# A minibinder for a 4Fe-4S ferredoxin-type protein

A tryptophan on one of the target's strands, with a phenylalanine close by, is the landmark of this site. The target is a 4Fe-4S ferredoxin-type domain-containing protein from Bacillales, possibly a single domain of it, and the binder has 64 residues. All structures and shifts in binding here come from computation, not experiment.

Target sequence: MAKVLYIDYERCIGCKACVIGCEECSGHDHLSRMFVDELNPGETVATSPTPCMHCVTPACAESCPVQAIAIADDGTVLSASLEKCIGCKNCTYACPFGIPRVDDVKKMMYKCDMCYDRTSKGRPPMCASVCPTDTIRFVDEEEIKYDPPKPVQFKWDFGGTVIETRTVIGLPDTETHRFGYREGEGVQE

Starting binder: QNEKYKELKKLLRKNKVRAAIGVNEENKRIVVFLRFRGKVYIFRGPLSEFEEILEKIKKLLEKQ

Predicted structure:
């Protein structure tokens, strides 16, 4: 059963434990490969973690002139091969979600690879393991996409092209935002 | 909605900004991942508040 990242925005408290956990993973050279981004800037101080979306047809891999970005058997989009990457930054421009970065020291691309060294062995990625609020979970893909506990988003319009992601975004249930009235206590409808 | 959706795409194109736009028709919500000047911004809310989201995006893109 394939597992994917599920991000439930509503739970995020902005603590950045996920970023710190990612920085300290073996082989990350103290560089986080996922981020905590601002939600609705100017309105609230709310945040959301942003790992790689692991697109079904990844624009980052398609943009790479040296094919440094491989797709694993389970659909995980890997970080750039250090042996092949030339630091051209095409992938940083291609990704709609802003995930690939170029290391200022090594001049090589790095990105979230869903902790493939862990997840290929059935272990959760570090960001999911350390999240104190269950904002980031490692879950069965079929269940979260087709029998979710709340509405989800995993298809996107990017310049007129439909993109499907393996990472799934949980959306607020519209019913949790309904304004309710109490009966019999002066409420008018 | 189609008109406001087209307005958003026109605004993004005019400002040479790329974004991933997710619309969930079942629960009537929108999510936008927007890259601007090296940062990622996420705009989300109900489709009934799309104009407010569009105005927030316009204000972001007007900053120097």
């Amino acid at each position: 059963m394939a597992k994917v990242l599920y991000i439930d925005y509503e739970r995020c408290i902005g603590c950045k434990a996920c970023v710190i956990g990612c920085e300290e993973c073996s082989g990350h050279d103290h560089l986080s490969r996922m981020f905590v981004d601002e939600l609705n800037p100017g309105e609230t101080v709310a945040t959301s973690p942003t790992p790689c979306m692991h697109c079904v047809t990844p624009a980052c891999a398609e943009s790479c002139p040296v094919q440094a970005i491989a797709i694993a058997d389970d659909g995980t989009v890997l970080s750039a091969s250090l042996e092949k990457c030339i630091g051209c930054k095409n992938c940083t421009y291609a990704c709609p979600f802003g995930i690939p970065r170029v290391d200022d020291v090594k001049k090589m691309m790095y990105k979230c690879d869903m902790c493939y060294d862990r997840t290929s062995k059935g272990r959760p990625p570090m960001c999911a393991s350390v999240c104190p609020t269950d904002t980031i979970r490692f879950v069965d893909e079929e269940e979260i996409k087709y029998d979710p506990p709340k509405p989800v988003q995993f298809k996107w319009d990017f310049g007129g092209t439909v993109i499907e992601t393996r990472t799934v975004i949980g959306l607020p249930d519209t019913e949790t935002h309904r304004f309710g009235y109490r009966e019999g206590e002066g409420v008018q409808e | 909605q189609n008109e406001k959706y087209k307005e958003l795409k026109k605004l993004l194109r005019k400002n040479k900004v790329r974004a991933a736009i997710g619309v969930n028709e079942e629960n009537k919500r929108i999510v936008v991942f927007l890259r601007f000047r090296g940062k990622v911004y996420i705009f989300r809310g109900p489709l009934s508040e799309f104009e407010e989201i569009l105005e927030k995006i316009k204000k972001l893109l007007e900053k120097q």

The target's tryptophan is W156, and binder residues A20, V31 and F33 rest against it. Each mutant carries one or more swaps in the binder and is compared with the working design, the best sequence up to that point.

## The first strand and the following loop

What does A19D do in the binder's first strand?

Prediction: Affinity is expected to be far lower. A19 only grazes target D157, F158 and G159, and with aspartate there the complex has no reliable placement. A negative charge so near the target's D157 is plausibly repelled.

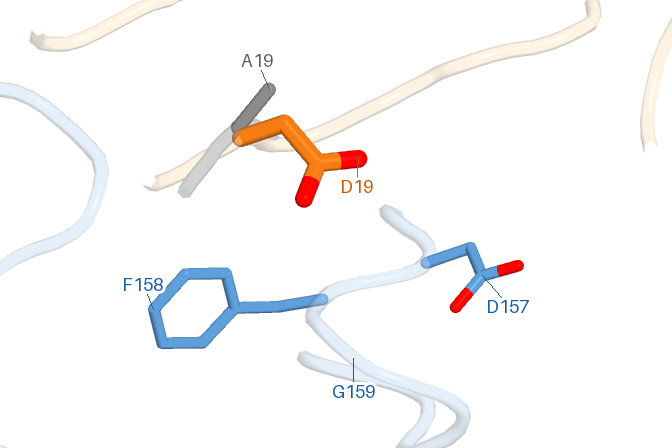
A19D laid onto the earlier pose beside target D157, F158 and G159, with the old side chain gray, the new one orange and target residues blue. In every panel, a dashed line is a polar contact in that particular model; the text goes by what most predictions agree on, which may be fewer bonds.

How does the loop swap N27L fare?

Prediction: It ranks far worse. N27 lies against target P151 and T174 and hydrogen-bonds to the backbone of P172. Leucine keeps the first pair and adds L171 and D173, but its side chain cannot hydrogen-bond, a loss the added packing apparently fails to repay.

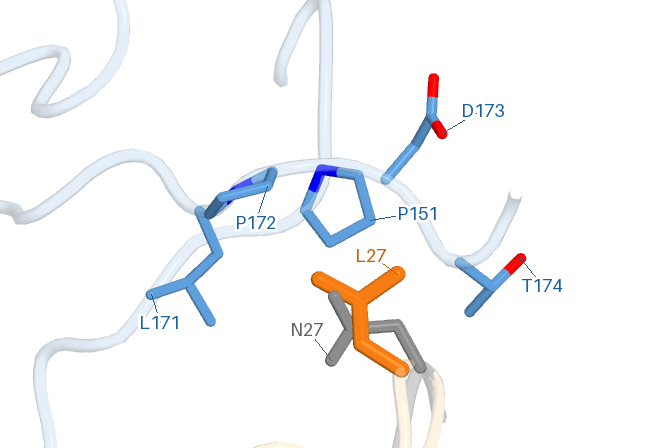
N27L among target P151 and L171 through T174.

What about A20S+F33L, on neighboring strands?

Prediction: The pair is predicted to diminish binding greatly. A20 and F33 both contact target F97 and W156, with A20 also meeting P96, and the mutant's position is uncertain. Adding a hydroxyl and removing a ring could each upset this nonpolar patch.

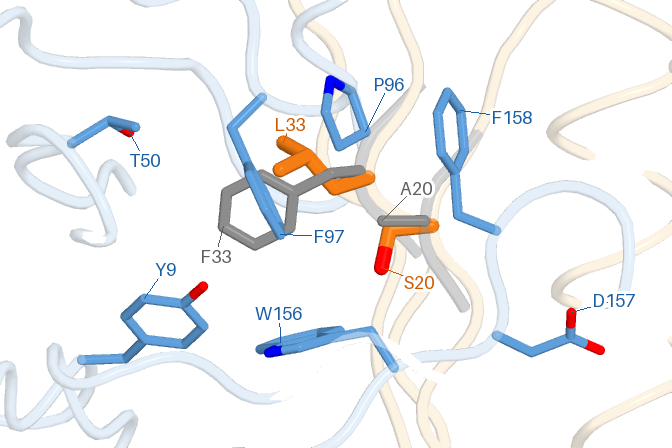
A20S+F33L laid onto the earlier pose near target P96, F97 and W156.

Does V23I, in the first strand, matter?

Prediction: Predicted affinity increases, and V23I enters the working design. Both side chains merely brush target Q153, while elsewhere binder Y41 gains contact with target E38. These small differences leave the improvement unexplained.

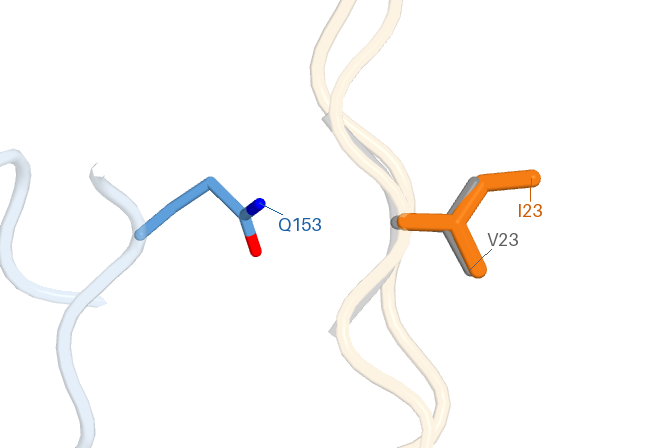
V23I beside target Q153.

## The third strand, near target Y9

What follows from R44K in the third strand?

Prediction: The mutant ranks far worse. Like arginine, lysine sits against target Y9 and L39 and keeps a backbone hydrogen bond to N40. The contacts offer no reason for the drop, but positive charge alone is evidently not enough.

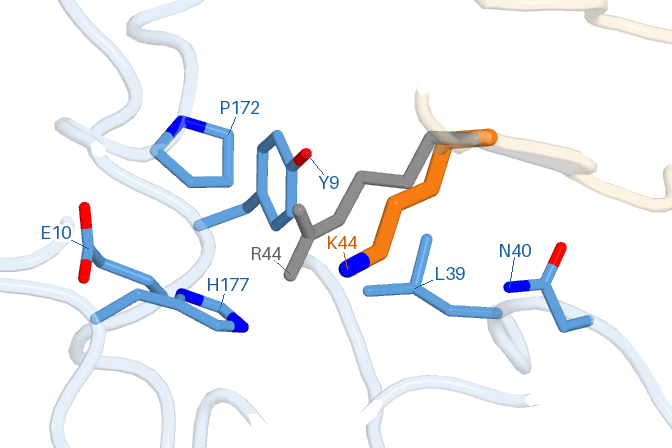
R44K near target Y9, L39 and N40.

And R44F at the same position?

Prediction: Predicted affinity is about unchanged, so arginine stays. The ring retains target Y9 and N40 and trades L39 for L171 and P172. Binder E26 gains target P151, while binder R35 loses its hydrogen bond to C95 and Y41 leaves E38. A broad, flat group, which arginine and phenylalanine have and lysine lacks, may be what suits this spot.

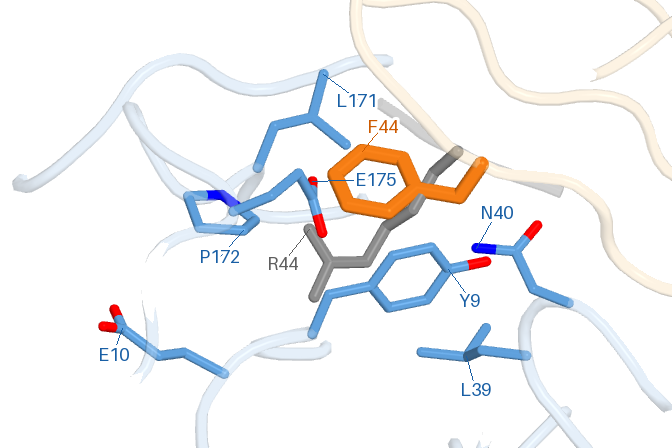
R44F near target Y9, L39, L171 and P172.

## The first strand and helix, near target D157 and F158

What is the effect of I21N, in the first strand?

Prediction: Predicted affinity decreases sharply. I21 forms a backbone-to-backbone hydrogen bond with target D157, and the mutant has no dependable docking. Asparagine could make the same bond, so the cause may be indirect: isoleucine better supports a strand's shape.

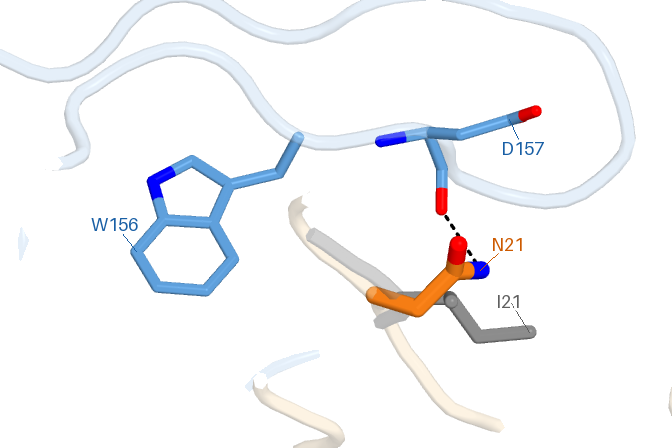
I21N beside target W156 and D157.

How does A19G+I21Q compare with the working design?

Prediction: It ranks far worse. No clear pose remains to show A19's light touch on target D157 through G159 or I21's bond to D157. Flexible glycine might loosen the strand, and glutamine is another polar replacement for isoleucine, but their effects cannot be separated.

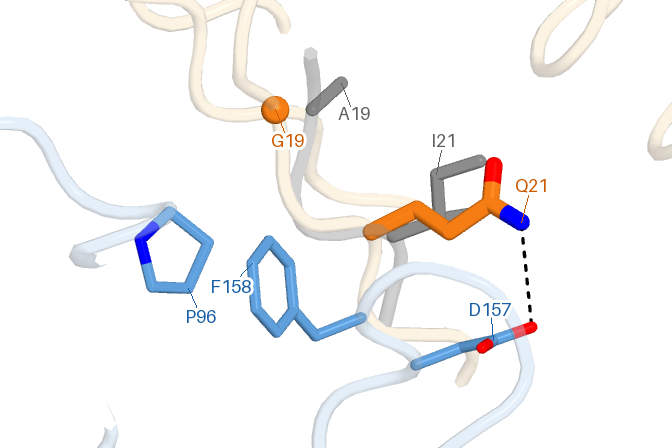
A19G+I21Q near target P96, D157 and F158.

What comes of K9R+R18M, in the first helix and first strand?

Prediction: Predicted affinity is much lower. Arginine at position 9 preserves the salt bridge to target D157. Methionine at 18 still meets target F158 but gives up R18's hydrogen bond to the Y93 backbone, making it the likelier, though unproven, cause.

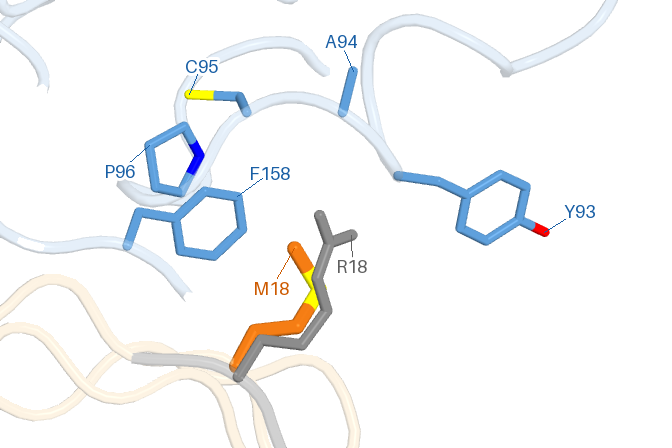
R18M near target Y93 and F158.

What does R18A do by itself?

Prediction: This swap is predicted to diminish binding greatly. Alanine reaches neither target Y93 nor F158, touching P96 instead, and the binder shifts. Binder R35, Y41 and I42 lose their links to target C95, E38 and D37, respectively, suggesting that R18 helps hold the whole interface in place.

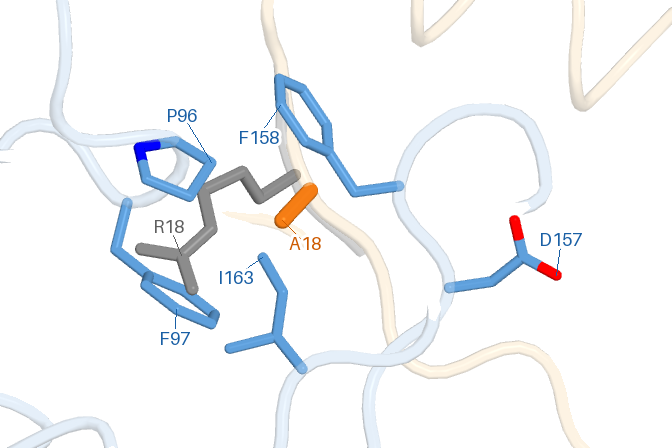
R18A near target P96 and F158, with the old binder laid onto the new pose.

## The binder's sheet, from target W156 to N40

How does V31I fare in the second strand?

Prediction: It ranks about the same and is not kept. Isoleucine leans on target W156 just as valine does, so there seems to be room for it. Binder R35, V40 and Y41 lose touch with target G98, D37 and E38, respectively, at no evident net cost.

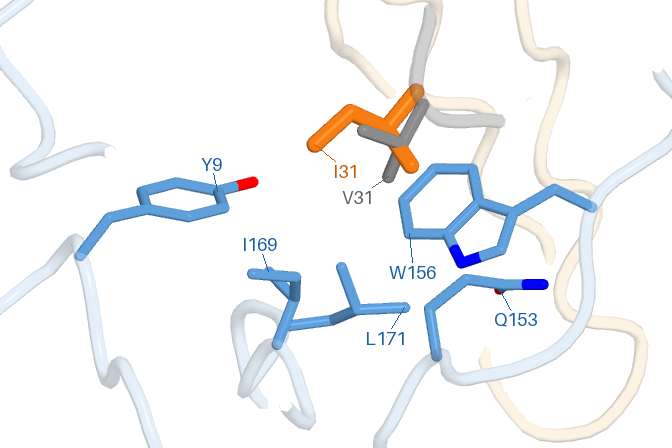
V31I beside target W156, with I169 and L171 nearby.

What about R35M+I42L, in the second and third strands?

Prediction: Predicted affinity decreases steeply. R35 hydrogen-bonds to the backbone of target T92 and C95 and contacts G98, while I42 touches D37 and L39 and pairs its backbone with E38 and N40. The mutant cannot be placed reliably. Methionine cannot donate arginine's bonds and leucine favors strands less than isoleucine, so either may be responsible.

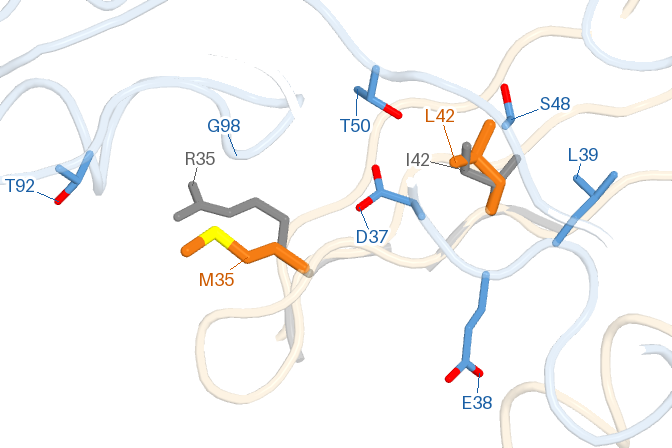
R35M+I42L near target D37, E38, L39, T92 and G98.

Where does Y5W+V31I, in the first helix and second strand, stand?

Prediction: It ranks worse. Y5 hydrogen-bonds to target D157, which tryptophan hardly reaches, while I31 stays on W156. Binder E26 and P46 gain target P151 and E175, but binder V40 and Y41 lose their packing. Since V31I alone is neutral, the evidence points to Y5W, probably through the missing hydroxyl.

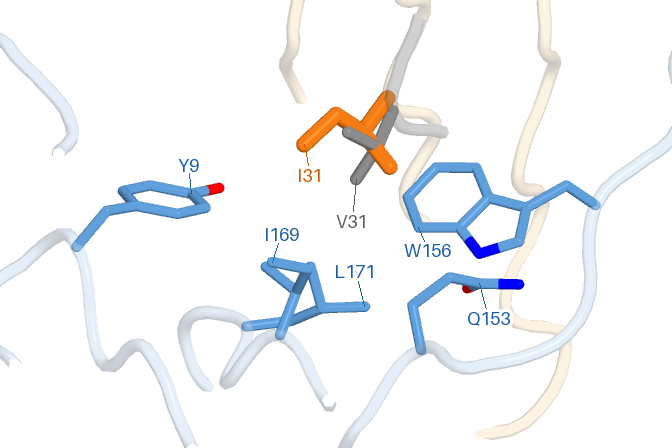
V31I near target W156, I169 and L171.

What happens with V31L+R35K, both in the second strand?

Prediction: Predicted affinity holds roughly steady, and neither swap is kept. Leucine adds target I169 to the W156 contact. Lysine retains the hydrogen bond to target T92 but gives up C95 and G98. Both swaps may be harmless, or a gain may offset a loss.

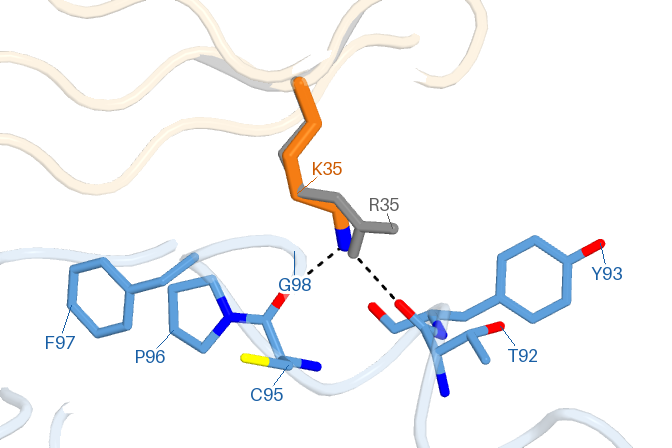
R35K near target T92, C95 and G98.

What does R18W do in the first strand?

Prediction: The mutant ranks far worse. Arginine's bond to target Y93 and its contact with F158 give way to an unresolved pose. As with methionine and alanine, the missing piece seems to be a long, flexible hydrogen-bond donor.

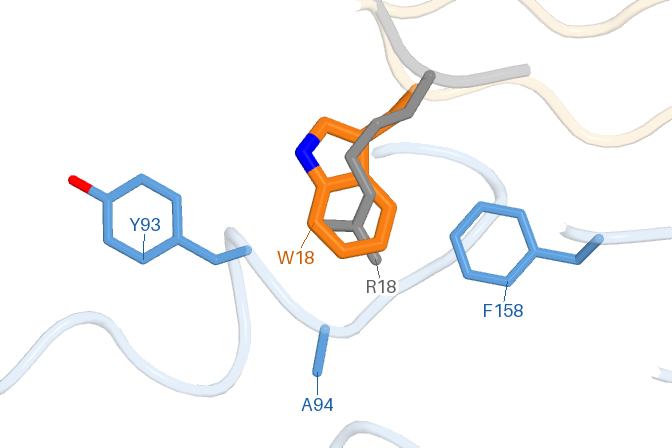
R18W near target Y93, A94 and F158.

How does F33M+Y41R, in the second and third strands, turn out?

Prediction: Predicted affinity is far lower. M33 still meets target F97 and W156, while R41 keeps target P41 but loses E38. Binder R35 and I42 let go of target C95 and D37. Like charges also approach, binder R35 nearing target R101 and binder E49 nearing target E175. Repulsion and the lost rings may contribute, with neither swap singled out.

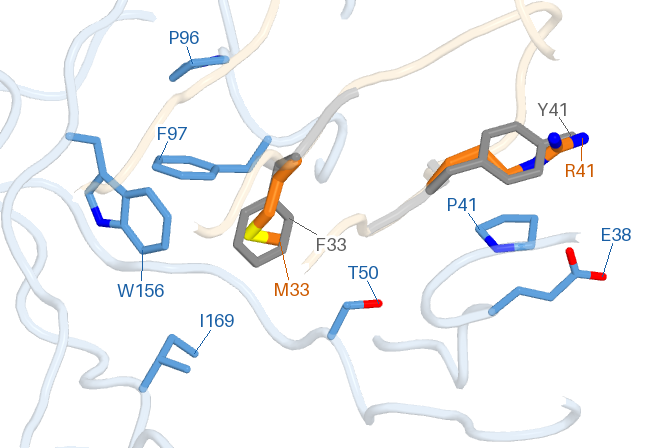
F33M+Y41R near target E38, P41, F97 and W156.

What about F36A+R44Y, also in those strands?

Prediction: The pair is predicted to boost binding, and both swaps join the working design. Position 36 has no lasting target contact before or after. Tyrosine at 44 keeps target Y9 and N40, trades L39 for L171, and adds a hydrogen bond to E10. Binder R35 gains a bond to the target's Y93 backbone but leaves G98, and binder R29 and V40 lose target P172 and D37. The hydroxyl could explain why this mutant gains where R44F does not, though F36A may share the credit.

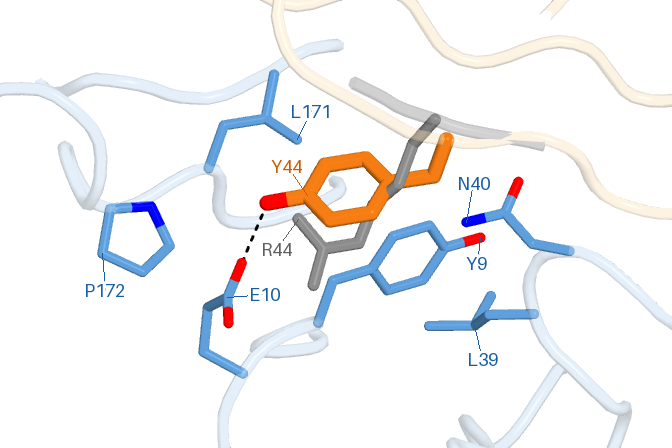
R44Y near target Y9, E10, N40 and L171.

## What the predictions favor

The best design overall carries V23I+F36A+R44Y. It ranks far better than the start, and its interface is modelled with confidence.

Final binder: QNEKYKELKKLLRKNKVRAAIGINEENKRIVVFLRARGKVYIFYGPLSEFEEILEKIKKLLEKQ

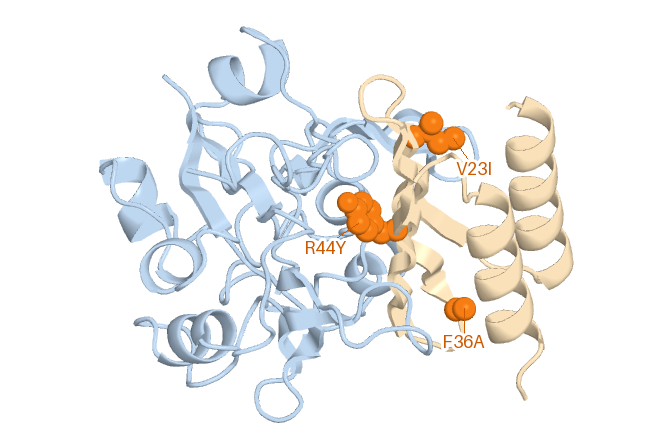
The final complex, with the target pale blue, the binder pale orange and side chains that differ from the start as orange spheres.

The predictions favor a nonpolar center against target F97 and W156, supplied by binder A20, F33 and a branched residue at 31. Target D157 is well served by a hydroxyl at binder position 5, a positive charge at 9 and the backbone of I21. Isoleucine is also preferred at 23, for unclear reasons.

The target's backbone from T92 to C95 calls for long hydrogen-bond donors: arginine at binder position 18, and arginine or perhaps lysine at 35. Binder I42 pairs with the backbone of target N40, and position 44 favors a flat side chain against target Y9, with tyrosine also reaching E10. In the binder's loop, polar N27 is preferred to leucine.

The changes to avoid are an acid at 19, a polar residue at 21, tryptophan at 5, lysine at 44 and the loss of arginine at 18. Replacing F33 also looks risky, although it is only tested alongside other swaps.